# Mutating a minibinder against an SCP domain-containing protein

The target is an SCP domain-containing protein from Rhodobacterales, and the sequence used here may be just one domain of it.

Target sequence: MRNLLILAVLALAACQPTPPPAPTISMTQAATPSSSMAALINQQRAANGLGPITEDARLSNASRRHAQDMVANDYFSHRGLNGSDLSSRARAAGYTCVAAENIAWGQRTEADVMTAWMNSPGHRRNILLRDAQQFGIGRFDNHWVMLLGRGC

The site centres on the target's strand from A100 to W105. Around it lie a loop from D74 to H78, another from G106 to R108, and a mostly helical stretch from A116 to N126. The binder has 90 residues.

Starting binder: MSFPALSISYTIDRGGLRLSFRLSPSSSSSSSEESDEDLEEAFEYILEAARKLEEHGELSEEEIRRLRRAYKKLSKKYGDDVELNLQEAQ

Co-folded model of the target and the binder:
Amino acid sequence: MRNLLILAVLALAACQPTPPPAPTISMTQAATPSSSMAALINQQRAANGLGPITEDARLSNASRRHAQDMVANDYFSHRGLNGSDLSSRARAAGYTCVAAENIAWGQRTEADVMTAWMNSPGHRRNILLRDAQQFGIGRFDNHWVMLLGRGC
Amino acid sequence: MSFPALSISYTIDRGGLRLSFRLSPSSSSSSSEESDEDLEEAFEYILEAARKLEEHGELSEEEIRRLRRAYKKLSKKYGDDVELNLQEAQ
């Protein structure tokens, strides 16, 4: 019988991160609840000296459709099977100044996917775009899509 | 009956693609029809994908599909004690 220890031979040093407690999104969730992703994004942006961004329904619709397409057709790519990319998908939803896209699968919560994206330099850079004004978020099954837009 | 708990985790971030794996076996195990050979194959697929990502900075769609299948098999055995995820930025 081969043990799970075979993965230890594969892996970089097994480091069990001691994650901080889930961020306490305080506090004043009063007026209109945005998605919890909006609170998570803006916590990270504020911690990095950036202004808040808002969820845009057009970007979220495009994000959800791409997540649905990836699940339905069993693939994982920024390029859709019909040749679409973030720009053409956002434009089809009525949004013209999309700037970036993060995708993921396997994370189970918005907090988990935000943590994973912020720990990856390319994904983090997209979330911290200085001129971003809106975002969209879509989830279907365990697939996630986020779009960042400049609002023009 | 249960092996001593050993937590294994690693992350490979290359070419805009990030692969993360964690297995944290608990003292309780879920019953499963998966054979030891099927579980070993699943781990070998994850190992191969990690190596290709580190070496080439990319994975093919077939390699990604194999990762999803490997995760399904491991999840049947280990439940929430296993996490496997993939993410990409553009």

At the outset, the binder's third strand pairs with the target through backbone hydrogen bonds, binder L86 to target W105, E88 to I103 and Q90 to E101. The binder's second helix lies against target D74, Y75 and F76. All structures and outcomes here are computed predictions, untested by experiment. Each mutant is built on the best design so far, the incumbent, and compared with it.

## A89S

With A89S, binding is expected to increase over the starting design. In the binder's third strand, alanine and serine both rest against target G122 and H123 and hydrogen-bond to H123 through the backbone. Serine adds a hydroxyl while staying small, but no new interaction appears, and binder E61 loses its contacts with target Y75 and F76. The contacts leave the gain unexplained. A89S is carried forward.

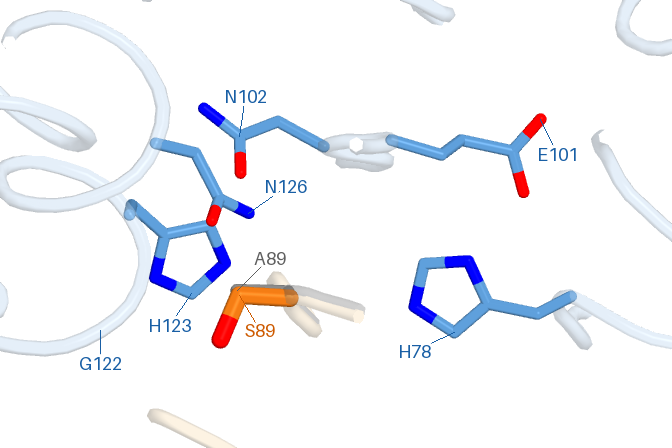
A89S near target G122 and H123, with the old side chain in gray, the new one in orange and target residues in blue. Throughout, dashed lines are the polar contacts of just the one model drawn; only those that persist from model to model count as bonds in the text.

## E88M

Predicted affinity for E88M is greatly improved. The binder's glutamate, in the third strand, lies against target H78 and I103. Methionine keeps those contacts and the backbone hydrogen bonds to H78, I103 and H123, and also reaches F76 and S77. Elsewhere, the binder's hydrogen bonds from Y71 and V82 to target R108 disappear, as does the contact of binder L67 with target W105.

The gain could come from the added packing, or from taking a charge with no salt-bridge partner out of partly greasy surroundings. This mutant becomes the incumbent.

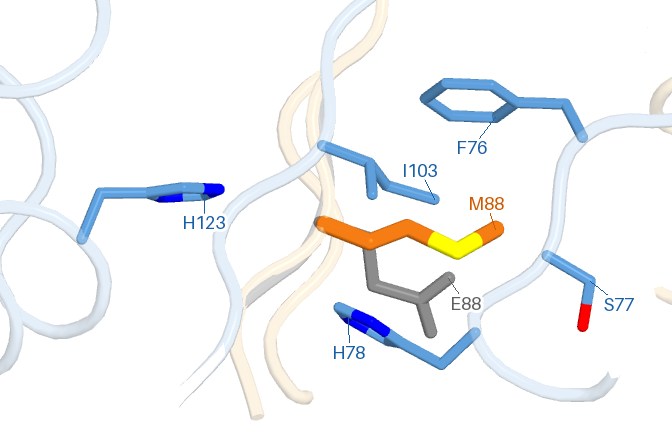
E88M among target F76, S77, H78, I103 and H123.

## D80Y and M88V

As far as predicted binding goes, D80Y with M88V is highly detrimental. No reliable pose emerges, so we have only the old contacts to reason from. Tyrosine cannot replace the salt bridge from the binder's loop residue D80 to target R108. Valine is shorter than methionine and branches beside the backbone, which might crowd the strand pairing at target I103. Either could be responsible, and neither is kept.

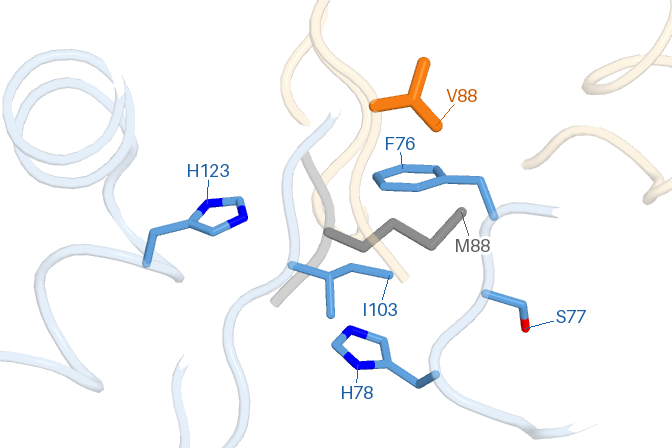
M88V laid onto the earlier design's pose, near target F76, H78 and I103.

## R68K and M88G

R68K with M88G seems to matter little for predicted binding. In the binder's second helix, lysine keeps the arginine's contacts with target W105 and H143, but loses the salt bridge to D74 and the hydrogen bond to Y75. Glycine gives up all of methionine's packing while retaining the backbone hydrogen bonds. Binder Q87 also loses contact with target A104 and Q107.

Unless the two mutations offset each other, methionine's bulk is dispensable, which suggests that E88M helps mainly by removing the glutamate. The incumbent stays.

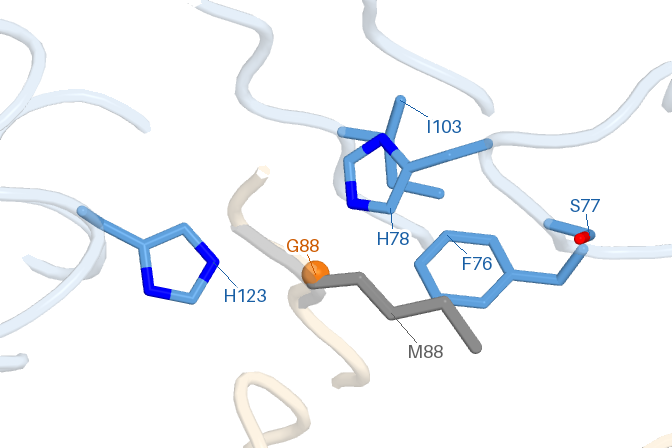
M88G beside target F76, S77, H78, I103 and H123.

## N85E

Relative to the incumbent, N85E greatly weakens the predicted association. The asparagine, in the binder's third strand, lies against target Q107 and hydrogen-bonds to its backbone. Glutamate is longer, is negatively charged and has no side-chain hydrogen-bond donor, so it plausibly fits poorly against this loop. The mutant cannot be placed on the target with confidence, which leaves us unable to separate these effects. N85 is retained.

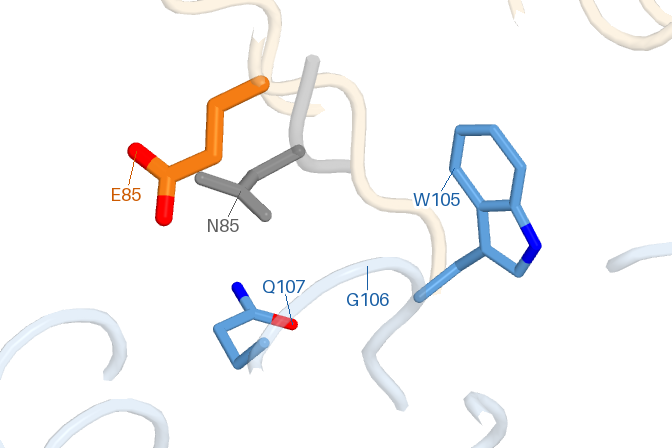
N85E laid onto the earlier design's pose, near target W105, G106 and Q107.

## E83T and Q87A

With E83T and Q87A together, binding is expected to increase. Both sit in the binder's third strand, but position 83 makes no persistent target contact as either residue. Q87 reaches target A104, A116, W117 and H123, with hydrogen bonds to Q107 and the A116 backbone. Alanine touches only A104 and H123.

Meanwhile binder L86 gains a backbone hydrogen bond to target Q107, binder R69 gains a salt bridge to target D74, and binder M88 loses touch with target S77. A smaller side chain may let the strand seat better, although removing the charge at 83 could also contribute. Both mutations enter the incumbent.

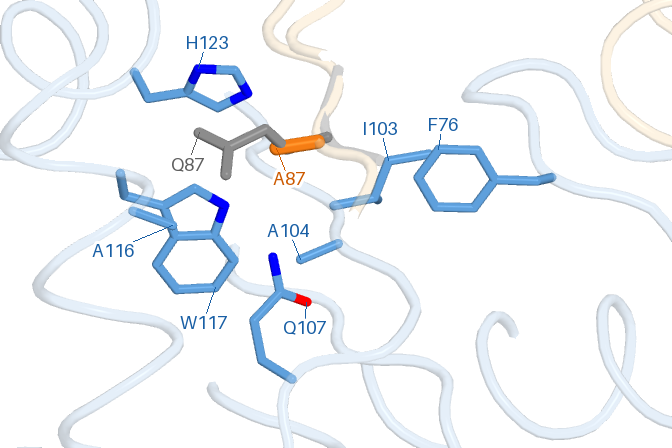
Q87A among target A104, Q107, A116, W117 and H123.

## S31E

Predicted affinity for S31E is essentially unaltered. This binder loop position has no lasting contact with the target before or after, so the new charge presumably sits in solvent. Binder E61 trades a hydrogen bond with target S77 for packing against Y75, to no evident effect. The mutation is not adopted.

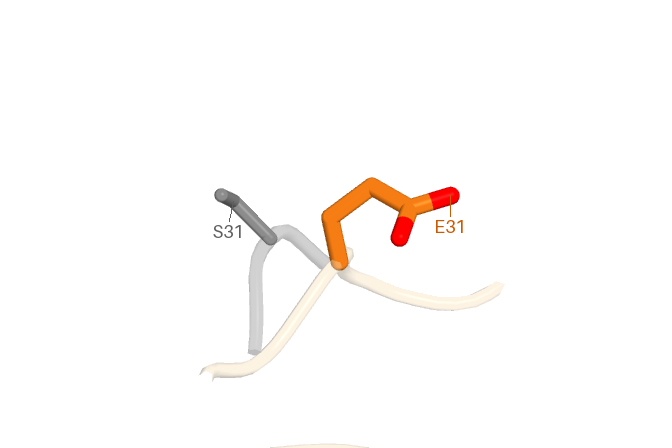
S31E, with no target residue close enough to be drawn.

## D36E

For predicted binding, D36E is neutral. It lengthens an acidic side chain in the binder's first helix by one methylene, and neither version steadily engages the target. With the charge conserved and no interface contact at stake, there is little to change. The incumbent keeps D36.

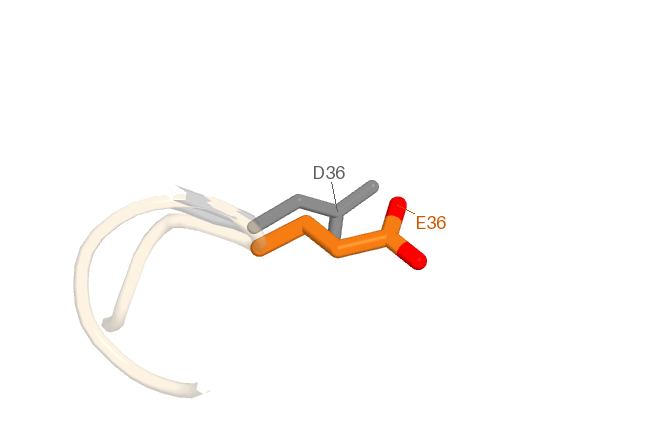
D36E, with no target residue within drawing range.

## S31E and N85E

S31E with N85E seems to hurt predicted binding badly, and no dependable pose is found. Each has been tried singly, and the result resembles N85E alone, so the strand mutation is the likely cause. In the current incumbent, binder N85 lies against target Q107 without the earlier hydrogen bond. That points to glutamate's size or charge as the difficulty, beyond the loss of a donor. The pair is dropped.

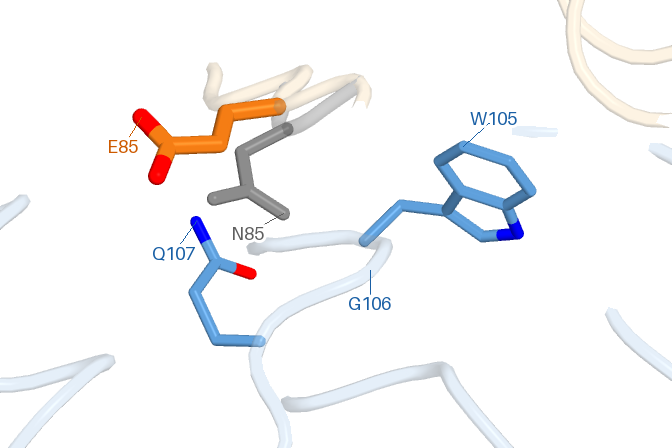
N85E from this pair, laid onto the earlier design's pose beside target W105, G106 and Q107.

## E34V

Compared with the incumbent, E34V leaves the predicted association about the same. Replacing an acid with a small hydrophobic residue is a substantial chemical change, but this binder loop position holds no steady target contact either way. Like S31E, it suggests that the loop contributes little to recognition. It is not carried forward.

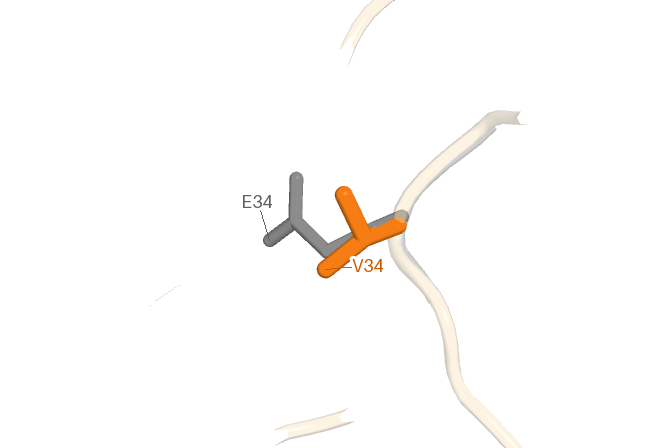
E34V, with no target residue near enough to show.

## R69K and Y71I

With R69K and Y71I, binding is expected to decrease sharply. Both lie in the binder's second helix. Lysine loses the salt bridge that R69 makes to target D74, although binder K72 picks one up. Isoleucine still touches target W105, but offers a branched aliphatic surface in place of tyrosine's flat ring.

Binder L86 loses its backbone hydrogen bond to target Q107, and new contacts from binder D13 to target S120 and binder R68 to target H143 do not compensate. Since D74 finds another partner, I suspect the lost ring, but the pair cannot establish that. Neither mutation is kept.

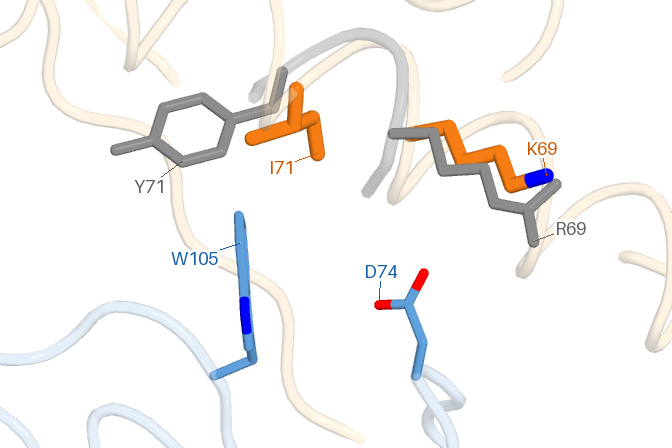
Y71I and R69K near target W105 and D74, with the old binder laid onto the new pose.

## L86T

Predicted affinity for L86T is severely compromised. The binder's leucine, in the third strand, packs against target F76 and W105. Threonine still touches both and keeps the backbone pairing with W105, but the pose shifts and the backbone hydrogen bond to Q107 goes. Target D74 also loses its hydrogen bond from binder R68, which gains one to target H143, and its salt bridge with binder R69.

A short, polar side chain probably fills the space by these aromatic rings poorly, disturbing the helix contacts along with the strand. L86 stays.

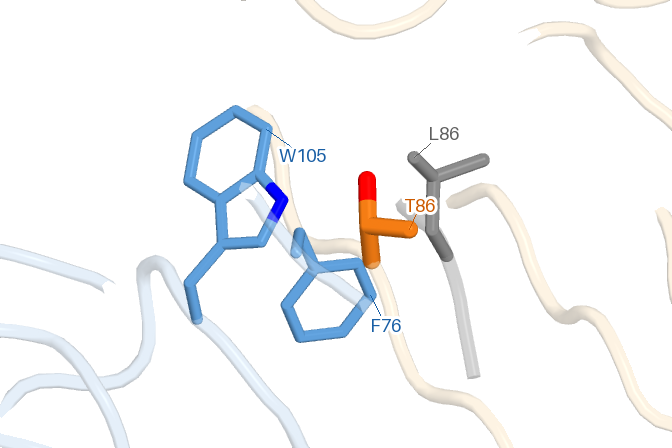
L86T against target F76 and W105.

## T11V and N85E

In terms of predicted binding, T11V with N85E is strongly detrimental, again with no trustworthy pose. T11, in the binder's first strand, has no stable target contact, and valine is of similar shape. Glutamate in place of binder N85, beside target Q107, is enough to account for the result, so we learn little about T11V itself. The incumbent stands.

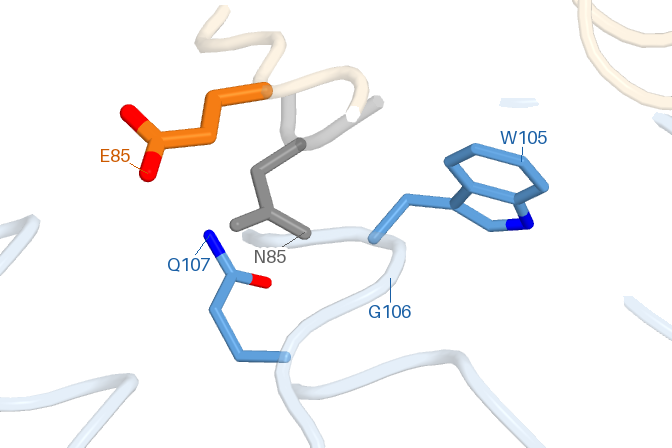
N85E from this double mutant, laid onto the earlier design's pose near target W105, G106 and Q107.

## D13L and A87S

D13L with A87S seems to hurt predicted binding. In the binder's first strand, leucine exchanges aspartate's hydrogen bond to target S120 for packing against S120 and P121. Serine at binder 87 touches target A104 and H123 just as alanine does. Binder R18 moves from target N119 to A116, and binder L86 loses its backbone hydrogen bond to target Q107.

The cost could lie in the lost hydrogen bonds or in an unpartnered hydroxyl at 87, and the two mutations cannot be separated. Both are set aside.

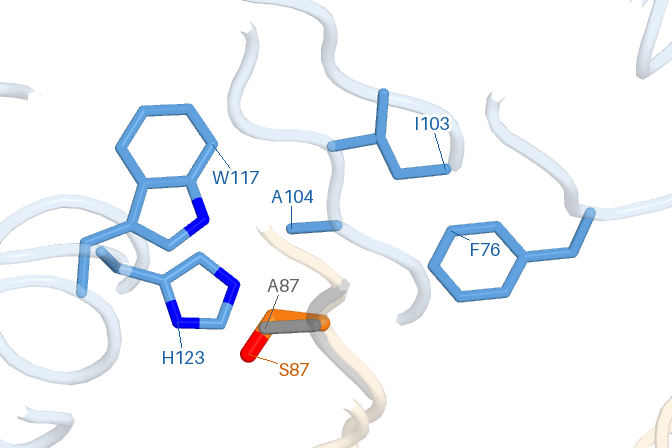
A87S near target A104, W117 and H123, with the old binder laid onto the new pose.

## Y71S and L84I

Against the incumbent, Y71S with L84I markedly weakens the predicted association, and the binder's position becomes uncertain. Binder Y71 and L84 both rest on target W105, from the second helix and third strand respectively. Serine removes the ring, while isoleucine moves the side-chain branch closer to the backbone. Together they may spoil the surface that receives the tryptophan, though the share of each is unknown. Neither is adopted.

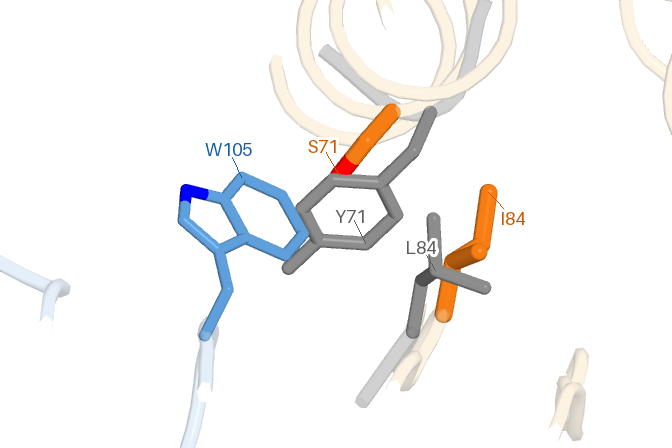
L84I and Y71S laid onto the earlier design's pose, beside target W105.

## R18K and R69L

With R18K and R69L, binding is expected to stay level. In the binder's second strand, lysine hydrogen-bonds to the backbone of target A116, whereas arginine bonds to and lies against N119. Leucine at binder 69 gives up the salt bridge to target D74 and makes no steady contact.

That bridge therefore looks dispensable, perhaps because binder R68 also pairs with D74. This strengthens the suspicion that Y71I is the costly half of R69K with Y71I. The incumbent is unchanged.

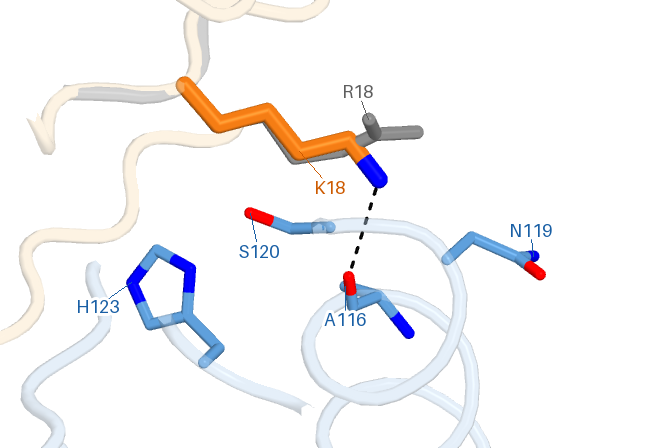
R18K near target A116, N119, S120 and H123.

## Y71F and M88G

Predicted affinity for Y71F with M88G is heavily compromised, and no convincing pose is obtained. Phenylalanine keeps the ring that meets target W105 and removes only the hydroxyl, while glycine removes the binder's packing against target F76, H78 and I103.

M88G is tolerated alongside R68K, which casts suspicion on Y71F. That comparison uses an earlier incumbent, however, and glycine may cost more now that binder Q87 is alanine. The tyrosine hydroxyl has no hydrogen bond to the target in the incumbent, so the contacts do not explain why it would matter. The pair is dropped.

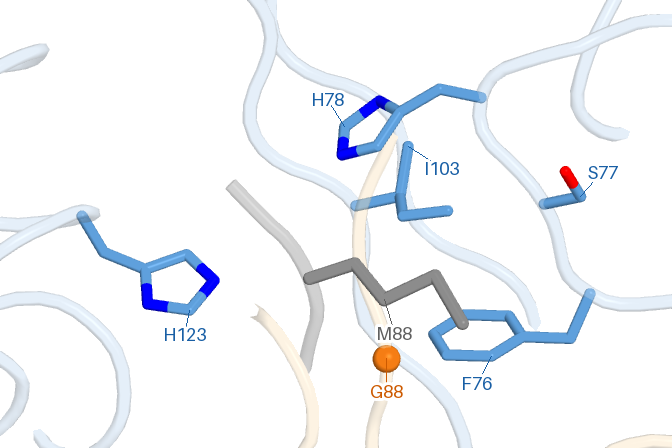
M88G laid onto the earlier design's pose, near target F76, H78 and I103.

## Q90E

For predicted binding, Q90E is neutral. At the binder's C-terminus, glutamate lies against target H78 and the target's own L86, as glutamine does. The backbone hydrogen bonds to target E101 and N126 persist, while that to H78 is lost. The position seems to work through its backbone and general shape, tolerating the charge. Q90 is retained.

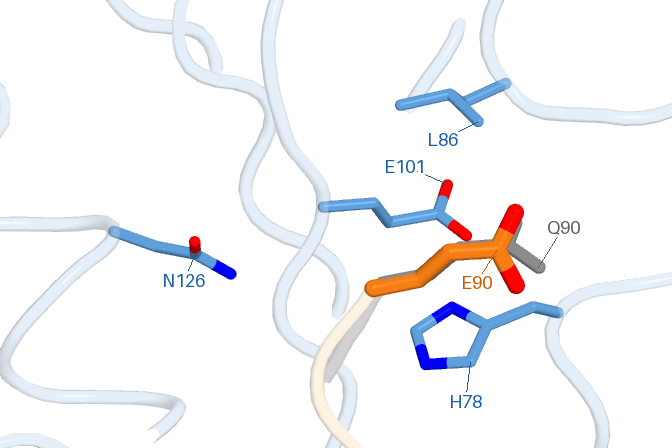
Q90E near target H78, L86, E101 and N126, with the old binder laid onto the new pose.

## The resulting design

The best design overall carries E83T, Q87A, E88M and A89S, all in the binder's third strand. It is predicted to bind far better than the starting design, and its interface is modelled with confidence.

Final binder: MSFPALSISYTIDRGGLRLSFRLSPSSSSSSSEESDEDLEEAFEYILEAARKLEEHGELSEEEIRRLRRAYKKLSKKYGDDVTLNLAMSQ

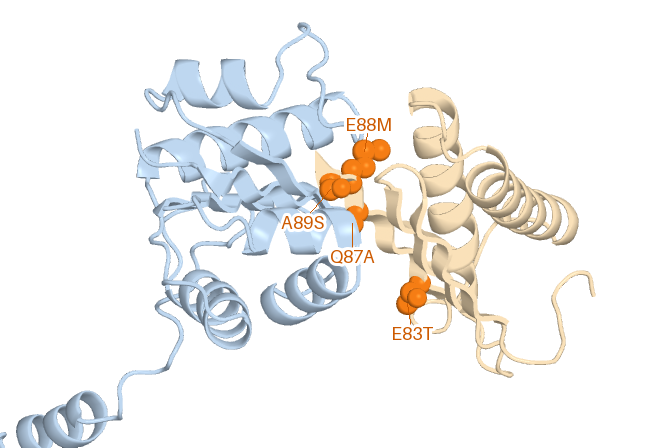
The whole final complex, with the target in pale blue, the binder in pale orange and side chains that differ from the start as orange spheres.

## What this target wants from a binder

The predictions favor a binder strand that pairs with the target's backbone, with binder positions 86, 88 and 90 meeting target W105, I103 and E101. Along that strand they favor neutral asparagine at 85, leucine at 86 against target F76 and W105, and serine over alanine at 89. At 88, methionine does much better than glutamate, probably because it is uncharged. Alanine at 87 is favored, but is tested only together with threonine at 83.

Around the strand, they favor keeping binder Y71 and L84 on target W105. Every mutant that replaces Y71 fares much worse, though each carries a second mutation. The same caveat applies to keeping binder D80 by target R108 and binder D13 by target S120. Individual salt bridges to target D74 appear expendable, and the substitutions tried at binder 31, 34, 36 and 90 make little difference.

The clearest things to avoid, according to the predictions, are glutamate at binder 85 or 88 and threonine in place of the leucine at binder 86.